Q: The target is an archaeal thioredoxin-dependent peroxiredoxin: MLKEGDNVSFIDEIFPNLKGKWIILYFYPKDFTSGCTREAISFRDKYEKFKEMGVEIIGVSVDDAETHKKFKEKLNLPFNLYSDKSRTLVKKFGVENMGKARRSTFLINPERNIVSVWGRVNIDIHADEIIEKLKEVKKWE

The starting binder is a nanobody: EVQLVESGGGVVQPGGSLRLSCVASRIGYSIPVAAWYRQTPGNQRDWLATITEAGTTFYADSVKGRFTVSRDNAKNTVYLQMNSLRPEDTALYYCRDVFNGYWGQGTLVTVSS

This is the structural model for those sequences.
């Protein structure tokens, strides 16, 4: 698993429209499951706060693009989902588990250094704990 | 060992079109995330377009609306369709495998009357 301080500048070639922004890159096992649905909804409900803080959200799973489109539409998600069907991104971040993405989150700054890693996610508090981490780290920049 | 091979470059008049192709040397290799760059002498390589494995595309403002990146997974080929070409589009065009860091040798595009 990648760790705090690791540089992931290669993601600017994958998400070039997000260059210069903070990124929440969160991995989850599978669309339409109850845990993954709750997690996506919690990020949706806080999305305007993240946007105010200069932060964009990308969700990553191994589901195909058509499944992601349906999941995004059903939940009215304001952020994009990346289809990692080849598991290339999942492997690069070291979060592959039994052919799927393990639930984890990476907070990445504009210089593409990983600022924080959640290798185990408590869905109920996760969006809020990221907001608190952002308040802490952006005050010191 | 994987090498990327670009093709389809050539000489075209302003307003013309060209279609570039990129394949890997390894049979059956599919480029997970592909990008197109171009370079003029004395300058750094400029990013033009990216296509993800799922077919999501991104474009630099300088080429949006004129260039289209696409892929044919059955042929393991990535394309760059270039329309409404201008003399300033004259450059060496490179295909890049973003995850593995591979570059092709480039294909030359010349736009002149």

Numbering each chain sequentially, how does the binder sit?

A: Every structure and binding effect here is computed, not measured. The binder's Tyr37 (framework) and Thr50 (CDR2) hydrogen-bond to target Glu13, and Arg96 (CDR3) forms a salt bridge with it. Binder Phe99 lies against target Phe10, Ile14, Thr88 and Leu89, while binder Trp47 and Phe58 cover target Pro16. Binder Glu53 hydrogen-bonds to the target's loop at Lys85 and Ser86.

Q: Does Val33→Leu in CDR1 reduce binding?

A: Yes, predicted binding falls sharply. Valine only grazes target Ile14 and Tyr82, yet leucine leaves no reliable pose, suggesting little room for a longer side chain.

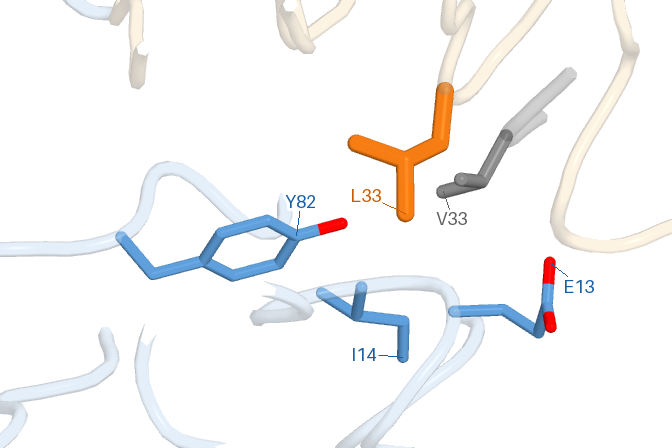
Val33→Leu near target Ile14 and Tyr82, with the old side chain gray, the new one orange and target residues blue. These views use one predicted model apiece and draw its polar contacts as dashes; a bond that most other predictions lack is treated as absent in the text.

Q: Any binding penalty from Phe99→Ile in CDR3?

A: None; the prediction is a bonus, and this candidate becomes the current lead. Isoleucine keeps the Phe10 contact and the backbone hydrogen bond to target Lys92, but gives up Ile14, Thr88 and Leu89. Binder Glu53 trades its Lys85 hydrogen bond for packing against Ser86. These contacts don't explain the gain.

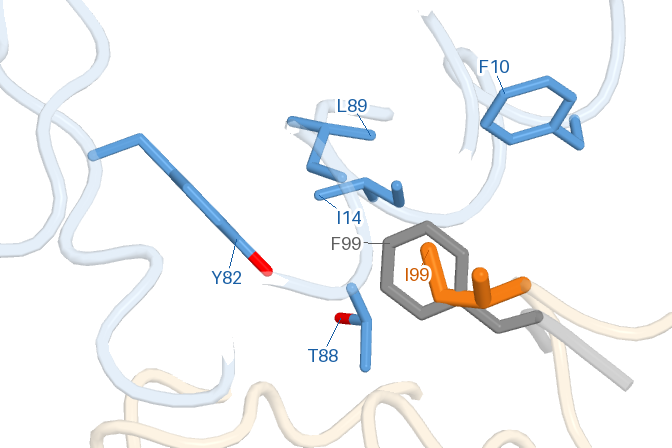
Phe99→Ile with target Phe10, Ile14, Thr88 and Leu89.

Q: Is the Val33→Arg candidate a better binder than the current lead?

A: No, it is predicted to be much poorer. No dependable pose emerges. A long, charged side chain probably fits badly where valine just brushes target Ile14 and Tyr82.

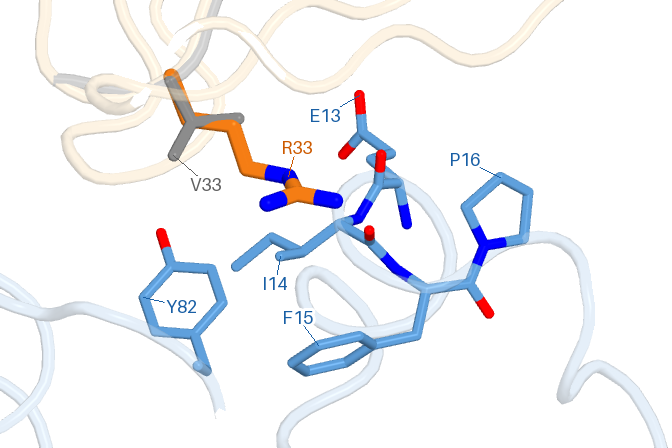
Val33→Arg overlaid on the lead's pose, near target Ile14 and Tyr82.

Q: Which way does affinity move with Val98→Met in CDR3?

A: Steeply downward, in the prediction. Valine rests against target Phe10, Glu13 and Ile14, whereas methionine yields no convincing complex. Both are hydrophobic, so length or shape likely matters.

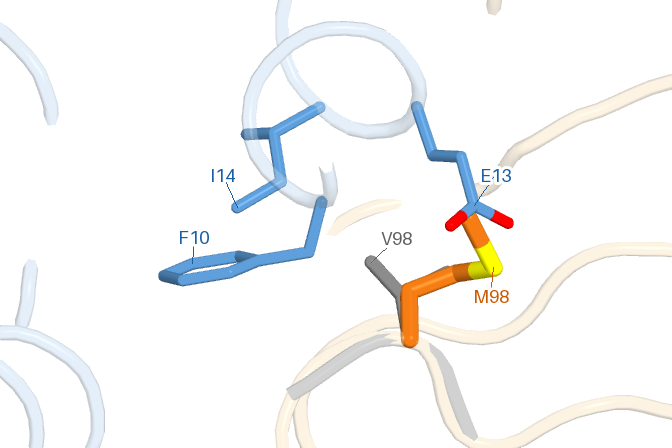
Val98→Met overlaid on the lead's pose, near target Phe10, Glu13 and Ile14.

Q: Say we make Val98→Glu. Gain, loss or no real change?

A: A large predicted loss, with no reliable pose. Glutamate is also longer than valine, and would bring negative charge beside target Glu13 and the oily Phe10 and Ile14.

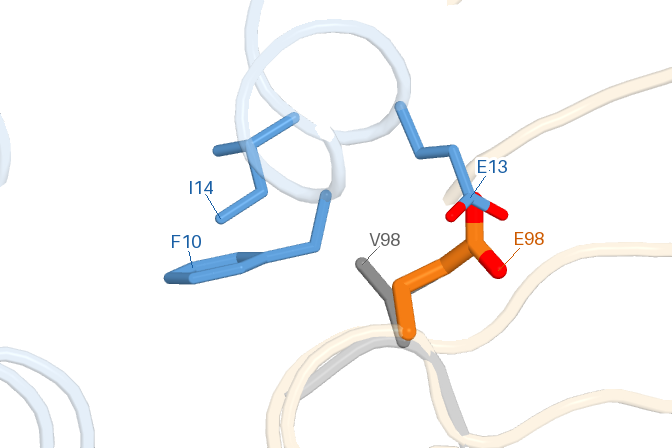
Val98→Glu overlaid on the lead's pose, near target Phe10, Glu13 and Ile14.

Q: Does Phe58→Val + Arg96→Tyr + Ile99→Val, across CDR2 and CDR3, reduce binding?

A: Yes, heavily in the model, which cannot place the binder with confidence. Tyrosine cannot replace the salt bridge to target Glu13, and the valines offer less surface to Pro16 and Phe10. No single mutation can be blamed.

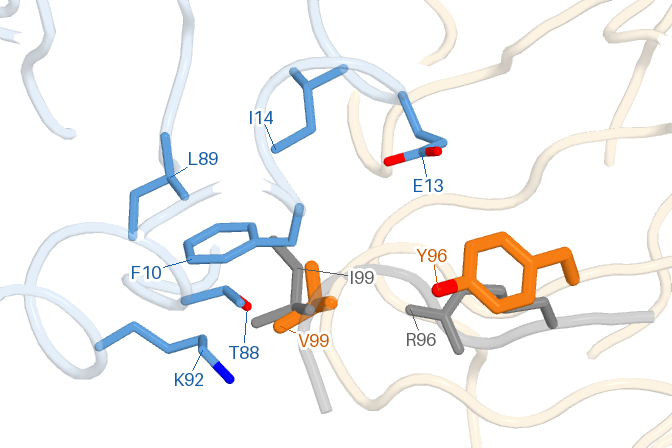
Ile99→Val and Arg96→Tyr with target Phe10, Glu13 and Lys92.

Q: Any penalty from Glu53→Thr in CDR2?

A: Yes, a large predicted one. The pose becomes uncertain. Glutamate hydrogen-bonds to the side chain and backbone of target Ser86, despite the like charge of nearby Asp84. Threonine removes that repulsion but may be too short to make those bonds.

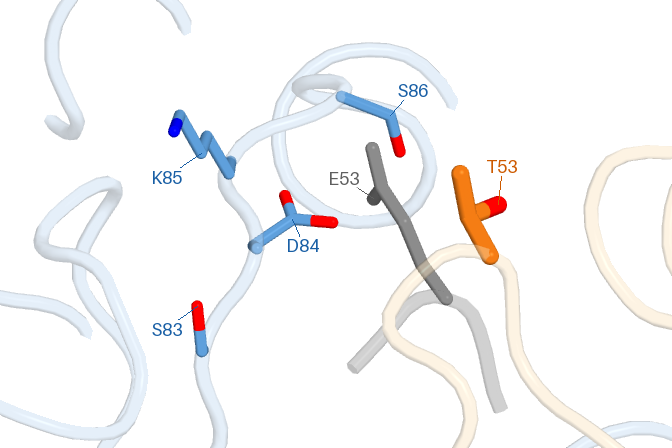
Glu53→Thr with target Asp84, Lys85 and Ser86.

Q: Does Arg96→Asn in CDR3 make a better binder?

A: No, a far poorer one by prediction, without a trustworthy pose. Arginine both packs against target Glu13 and pairs with its charge. Short, neutral asparagine cannot form that salt bridge, which appears to be an anchor.

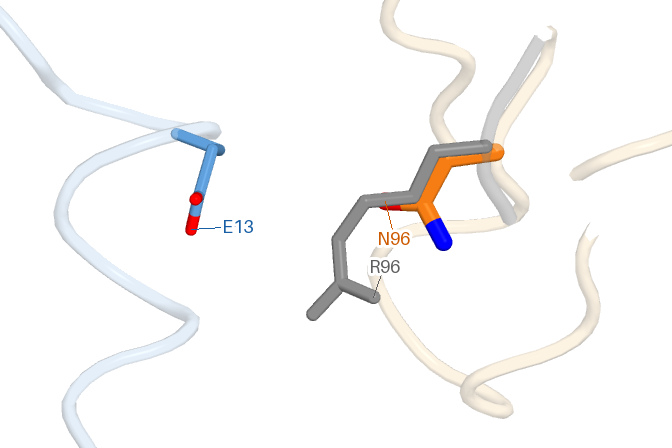
Arg96→Asn with target Glu13.

Q: Where does affinity go with Pro32→Ala in CDR1?

A: Strongly upward, as computed, making this the current lead. Alanine touches target Thr88 as proline does, so the differences lie elsewhere: binder Val33 now packs against target Ile14, and binder Ile99 against Ile14 and Leu89. Removing proline's rigid ring may let the loops settle closer.

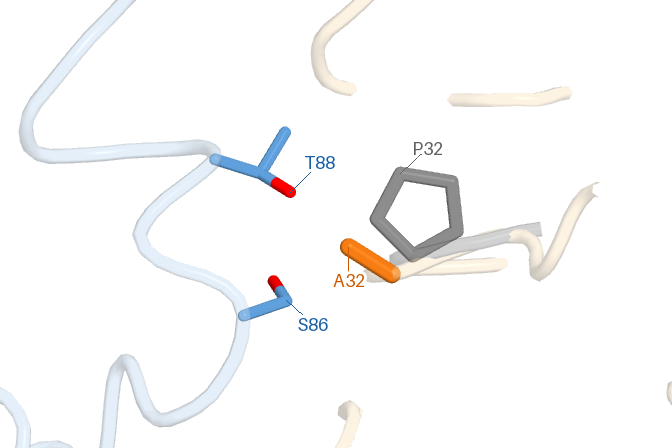
Pro32→Ala with target Ser86 and Thr88.

Q: Say we make Ile99→Phe in this lead. Gain, loss or no real change?

A: A large predicted loss. Both side chains touch target Phe10, Ile14, Thr88 and Leu89, and phenylalanine has a backbone hydrogen bond to Lys92 where isoleucine packs against it. However, binder Val33 loses Ile14, and binder Val98 loses Phe10 and Ile14. The bulky ring may hold its neighbours off the target.

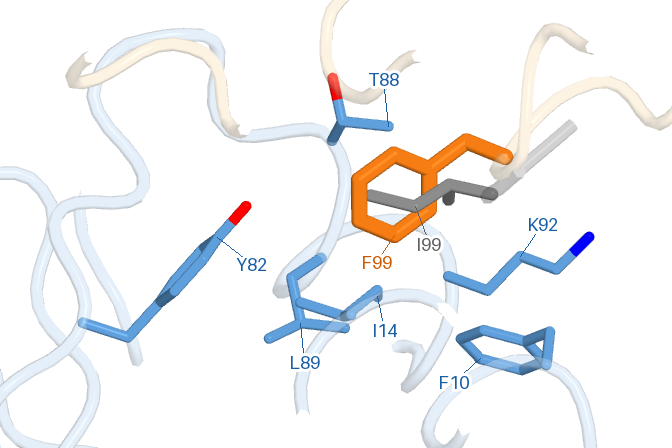
Ile99→Phe with target Phe10, Ile14, Thr88, Leu89 and Lys92.

Q: Does Phe58→Ile in CDR2 reduce binding?

A: Yes, predicted binding drops. Both residues touch target Pro16, so the contacts alone give no reason. A flat ring may lie against proline better than a branched chain does.

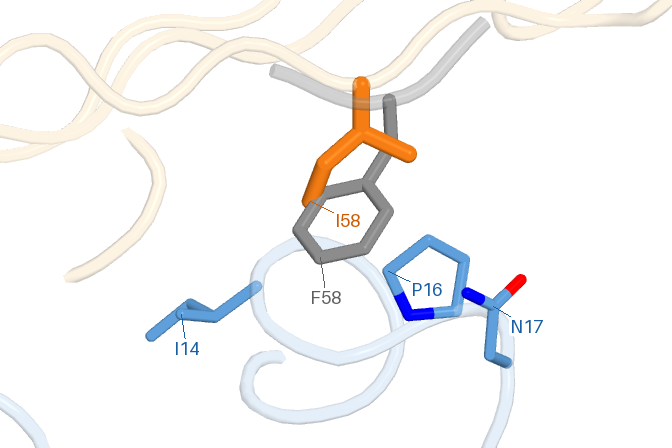
Phe58→Ile with target Ile14, Pro16 and Asn17.

Q: Any penalty from Thr50→Ser + Thr52→Ser + Ile99→Ser, in CDR2 and CDR3?

A: Yes, the computed penalty is large. Ser50 keeps the hydrogen bond to target Glu13's backbone, but Ser52 loses Tyr82. Ser99 hydrogen-bonds to Thr88 and Lys92 while abandoning Phe10, Ile14 and Leu89. Binder Ala32 also loses target Thr88, and Val98 loses Phe10. Together, the small polar residues seem to sacrifice too much packing.

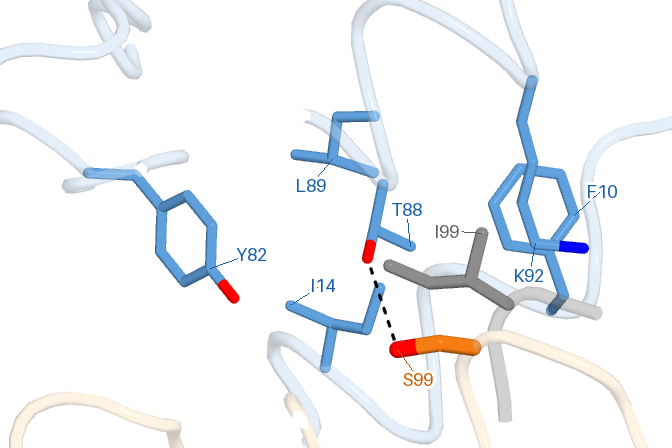
Ile99→Ser with target Phe10, Ile14, Thr88 and Leu89.

Q: Is Thr52→His + Thr56→Glu + Phe58→His, all in CDR2, a better binder than the current lead?

A: Yes, it is predicted to be better, and all three mutations carry forward. Thr52 touches only target Tyr82, while His52 adds packing against Ile14 and Phe15 and a hydrogen bond to Ile14's backbone. His58 keeps a ring on Pro16, and position 56 makes no lasting contact either way. Histidine's ability to both pack and hydrogen-bond at 52 is a plausible explanation, but no candidate isolates it.

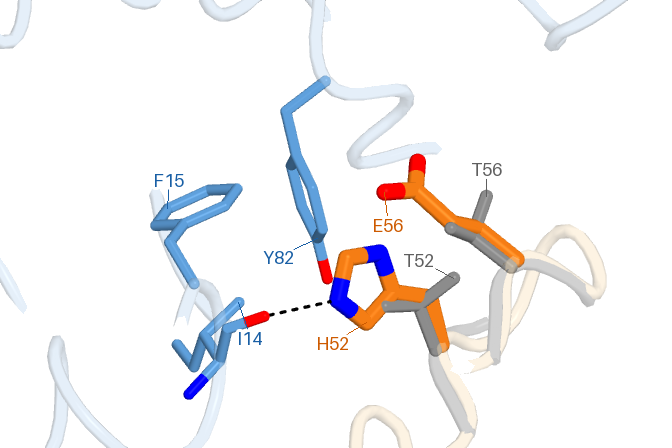
Thr52→His and Thr56→Glu with target Ile14, Phe15 and Tyr82.

Q: Which way does affinity move with Thr50→His + His52→Leu + Val98→Ile, in CDR2 and CDR3?

A: Far downward in the model, leaving no credible pose. Leucine's side chain cannot hydrogen-bond to target Ile14, His50 may disrupt the bond to Glu13's backbone, and Ile98 adds bulk beside Phe10. Any of these could contribute.

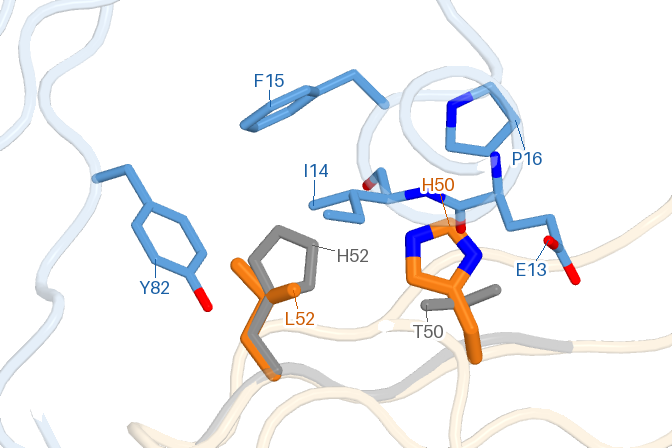
His52→Leu and Thr50→His overlaid on the lead's pose, near target Glu13, Ile14 and Tyr82.

Q: Say we make Ala32→Phe + Glu53→Leu + Arg96→Ser, one in each CDR. Gain, loss or no real change?

A: A large predicted loss, and the binder's placement is uncertain. The mutations put a bulky ring by target Thr88, remove the carboxylate that bonds to Lys85 and Ser86, and give up the Glu13 salt bridge. Their separate effects are unknown.

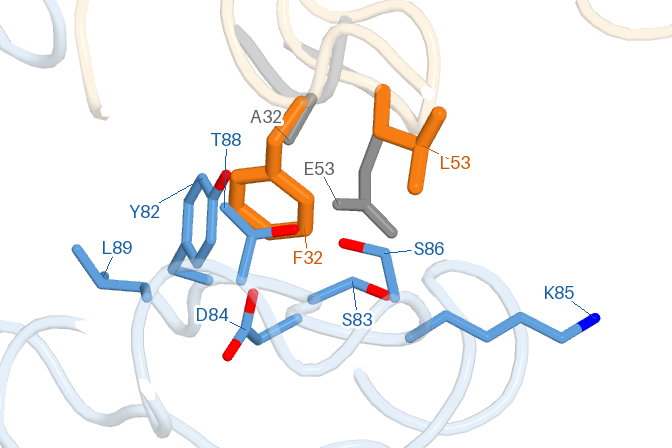
Glu53→Leu and Ala32→Phe overlaid on the lead's pose, near target Lys85, Ser86 and Thr88.

Q: Does Ala54→Val in CDR2 reduce binding?

A: No, predicted binding holds about level, and the current lead keeps alanine. Valine packs against target Ala65 and Ser83, which alanine hardly reaches, and binder Glu53 gains packing against target Lys85. Extra contact does not always bring a benefit.

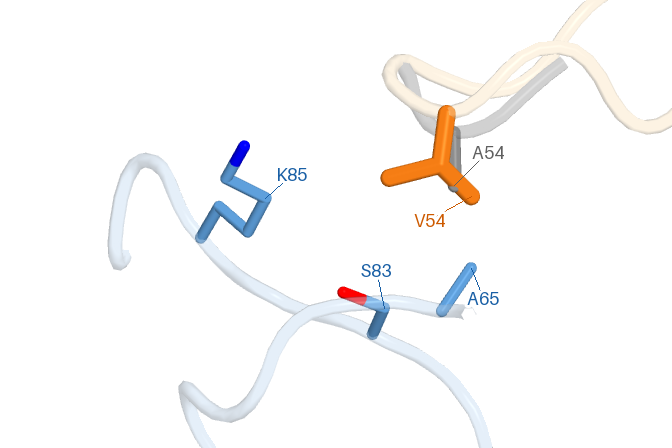
Ala54→Val with target Ala65, Ser83 and Lys85.

Q: Any penalty from Val33→Ile + Glu53→Asp + Arg96→Phe, one in each CDR?

A: Yes, a severe predicted penalty, with no dependable pose. Isoleucine adds bulk against target Ile14, aspartate keeps the charge but has less reach toward Lys85 and Ser86, and phenylalanine cannot form a salt bridge with Glu13. The loss belongs to the combination.

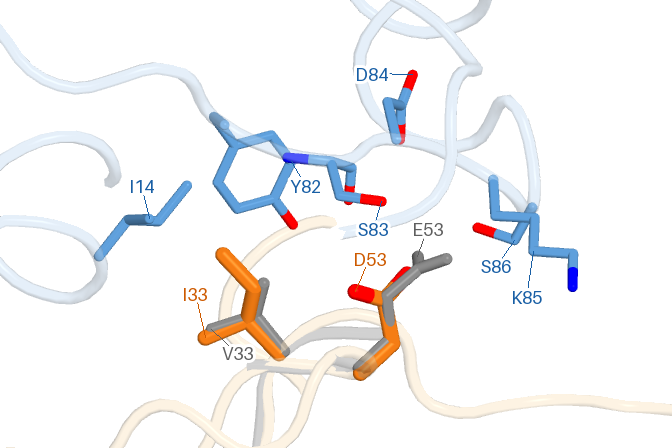
Glu53→Asp and Val33→Ile overlaid on the lead's pose, near target Ile14, Lys85 and Ser86.

Q: Which design is best overall?

A: The one carrying Pro32→Ala + Thr52→His + Thr56→Glu + Phe58→His + Phe99→Ile. It has a confidently modelled interface and is predicted to bind far better than the start.

Its sequence is: EVQLVESGGGVVQPGGSLRLSCVASRIGYSIAVAAWYRQTPGNQRDWLATIHEAGETHYADSVKGRFTVSRDNAKNTVYLQMNSLRPEDTALYYCRDVINGYWGQGTLVTVSS

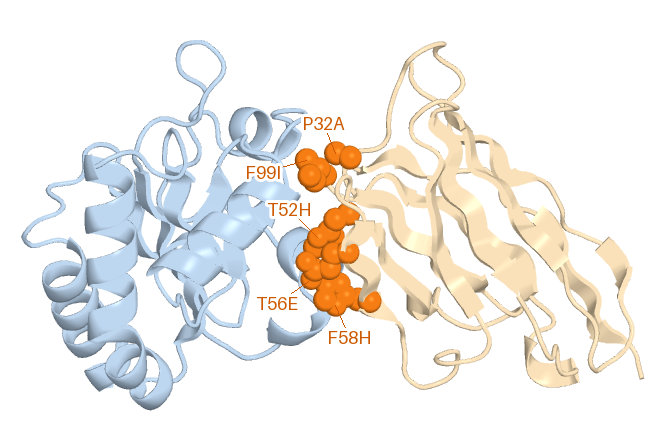
The final complex, with the target pale blue, the binder pale orange and side chains that differ from the start as orange spheres.

Q: What does this target want from a binder?

A: The predictions favor a positive charge with reach, binder Arg96, at target Glu13, supported by hydrogen bonds from binder Tyr37 and Thr50. They favor compact hydrophobic side chains around target Phe10, Ile14, Thr88 and Leu89, supplied by binder Ala32, Val33, Val98 and Ile99. Rings suit target Pro16, which binder Trp47 and His58 cover. Binder Glu53 provides long-reaching hydrogen bonds to target Lys85 and Ser86, and His52, favored as part of a combination, both packs and hydrogen-bonds at target Ile14. Position 54 accepts alanine or valine.

The predictions argue against longer side chains at binder positions 33 and 98, proline at 32, phenylalanine at 99, isoleucine at 58, and giving up Glu53 or Arg96.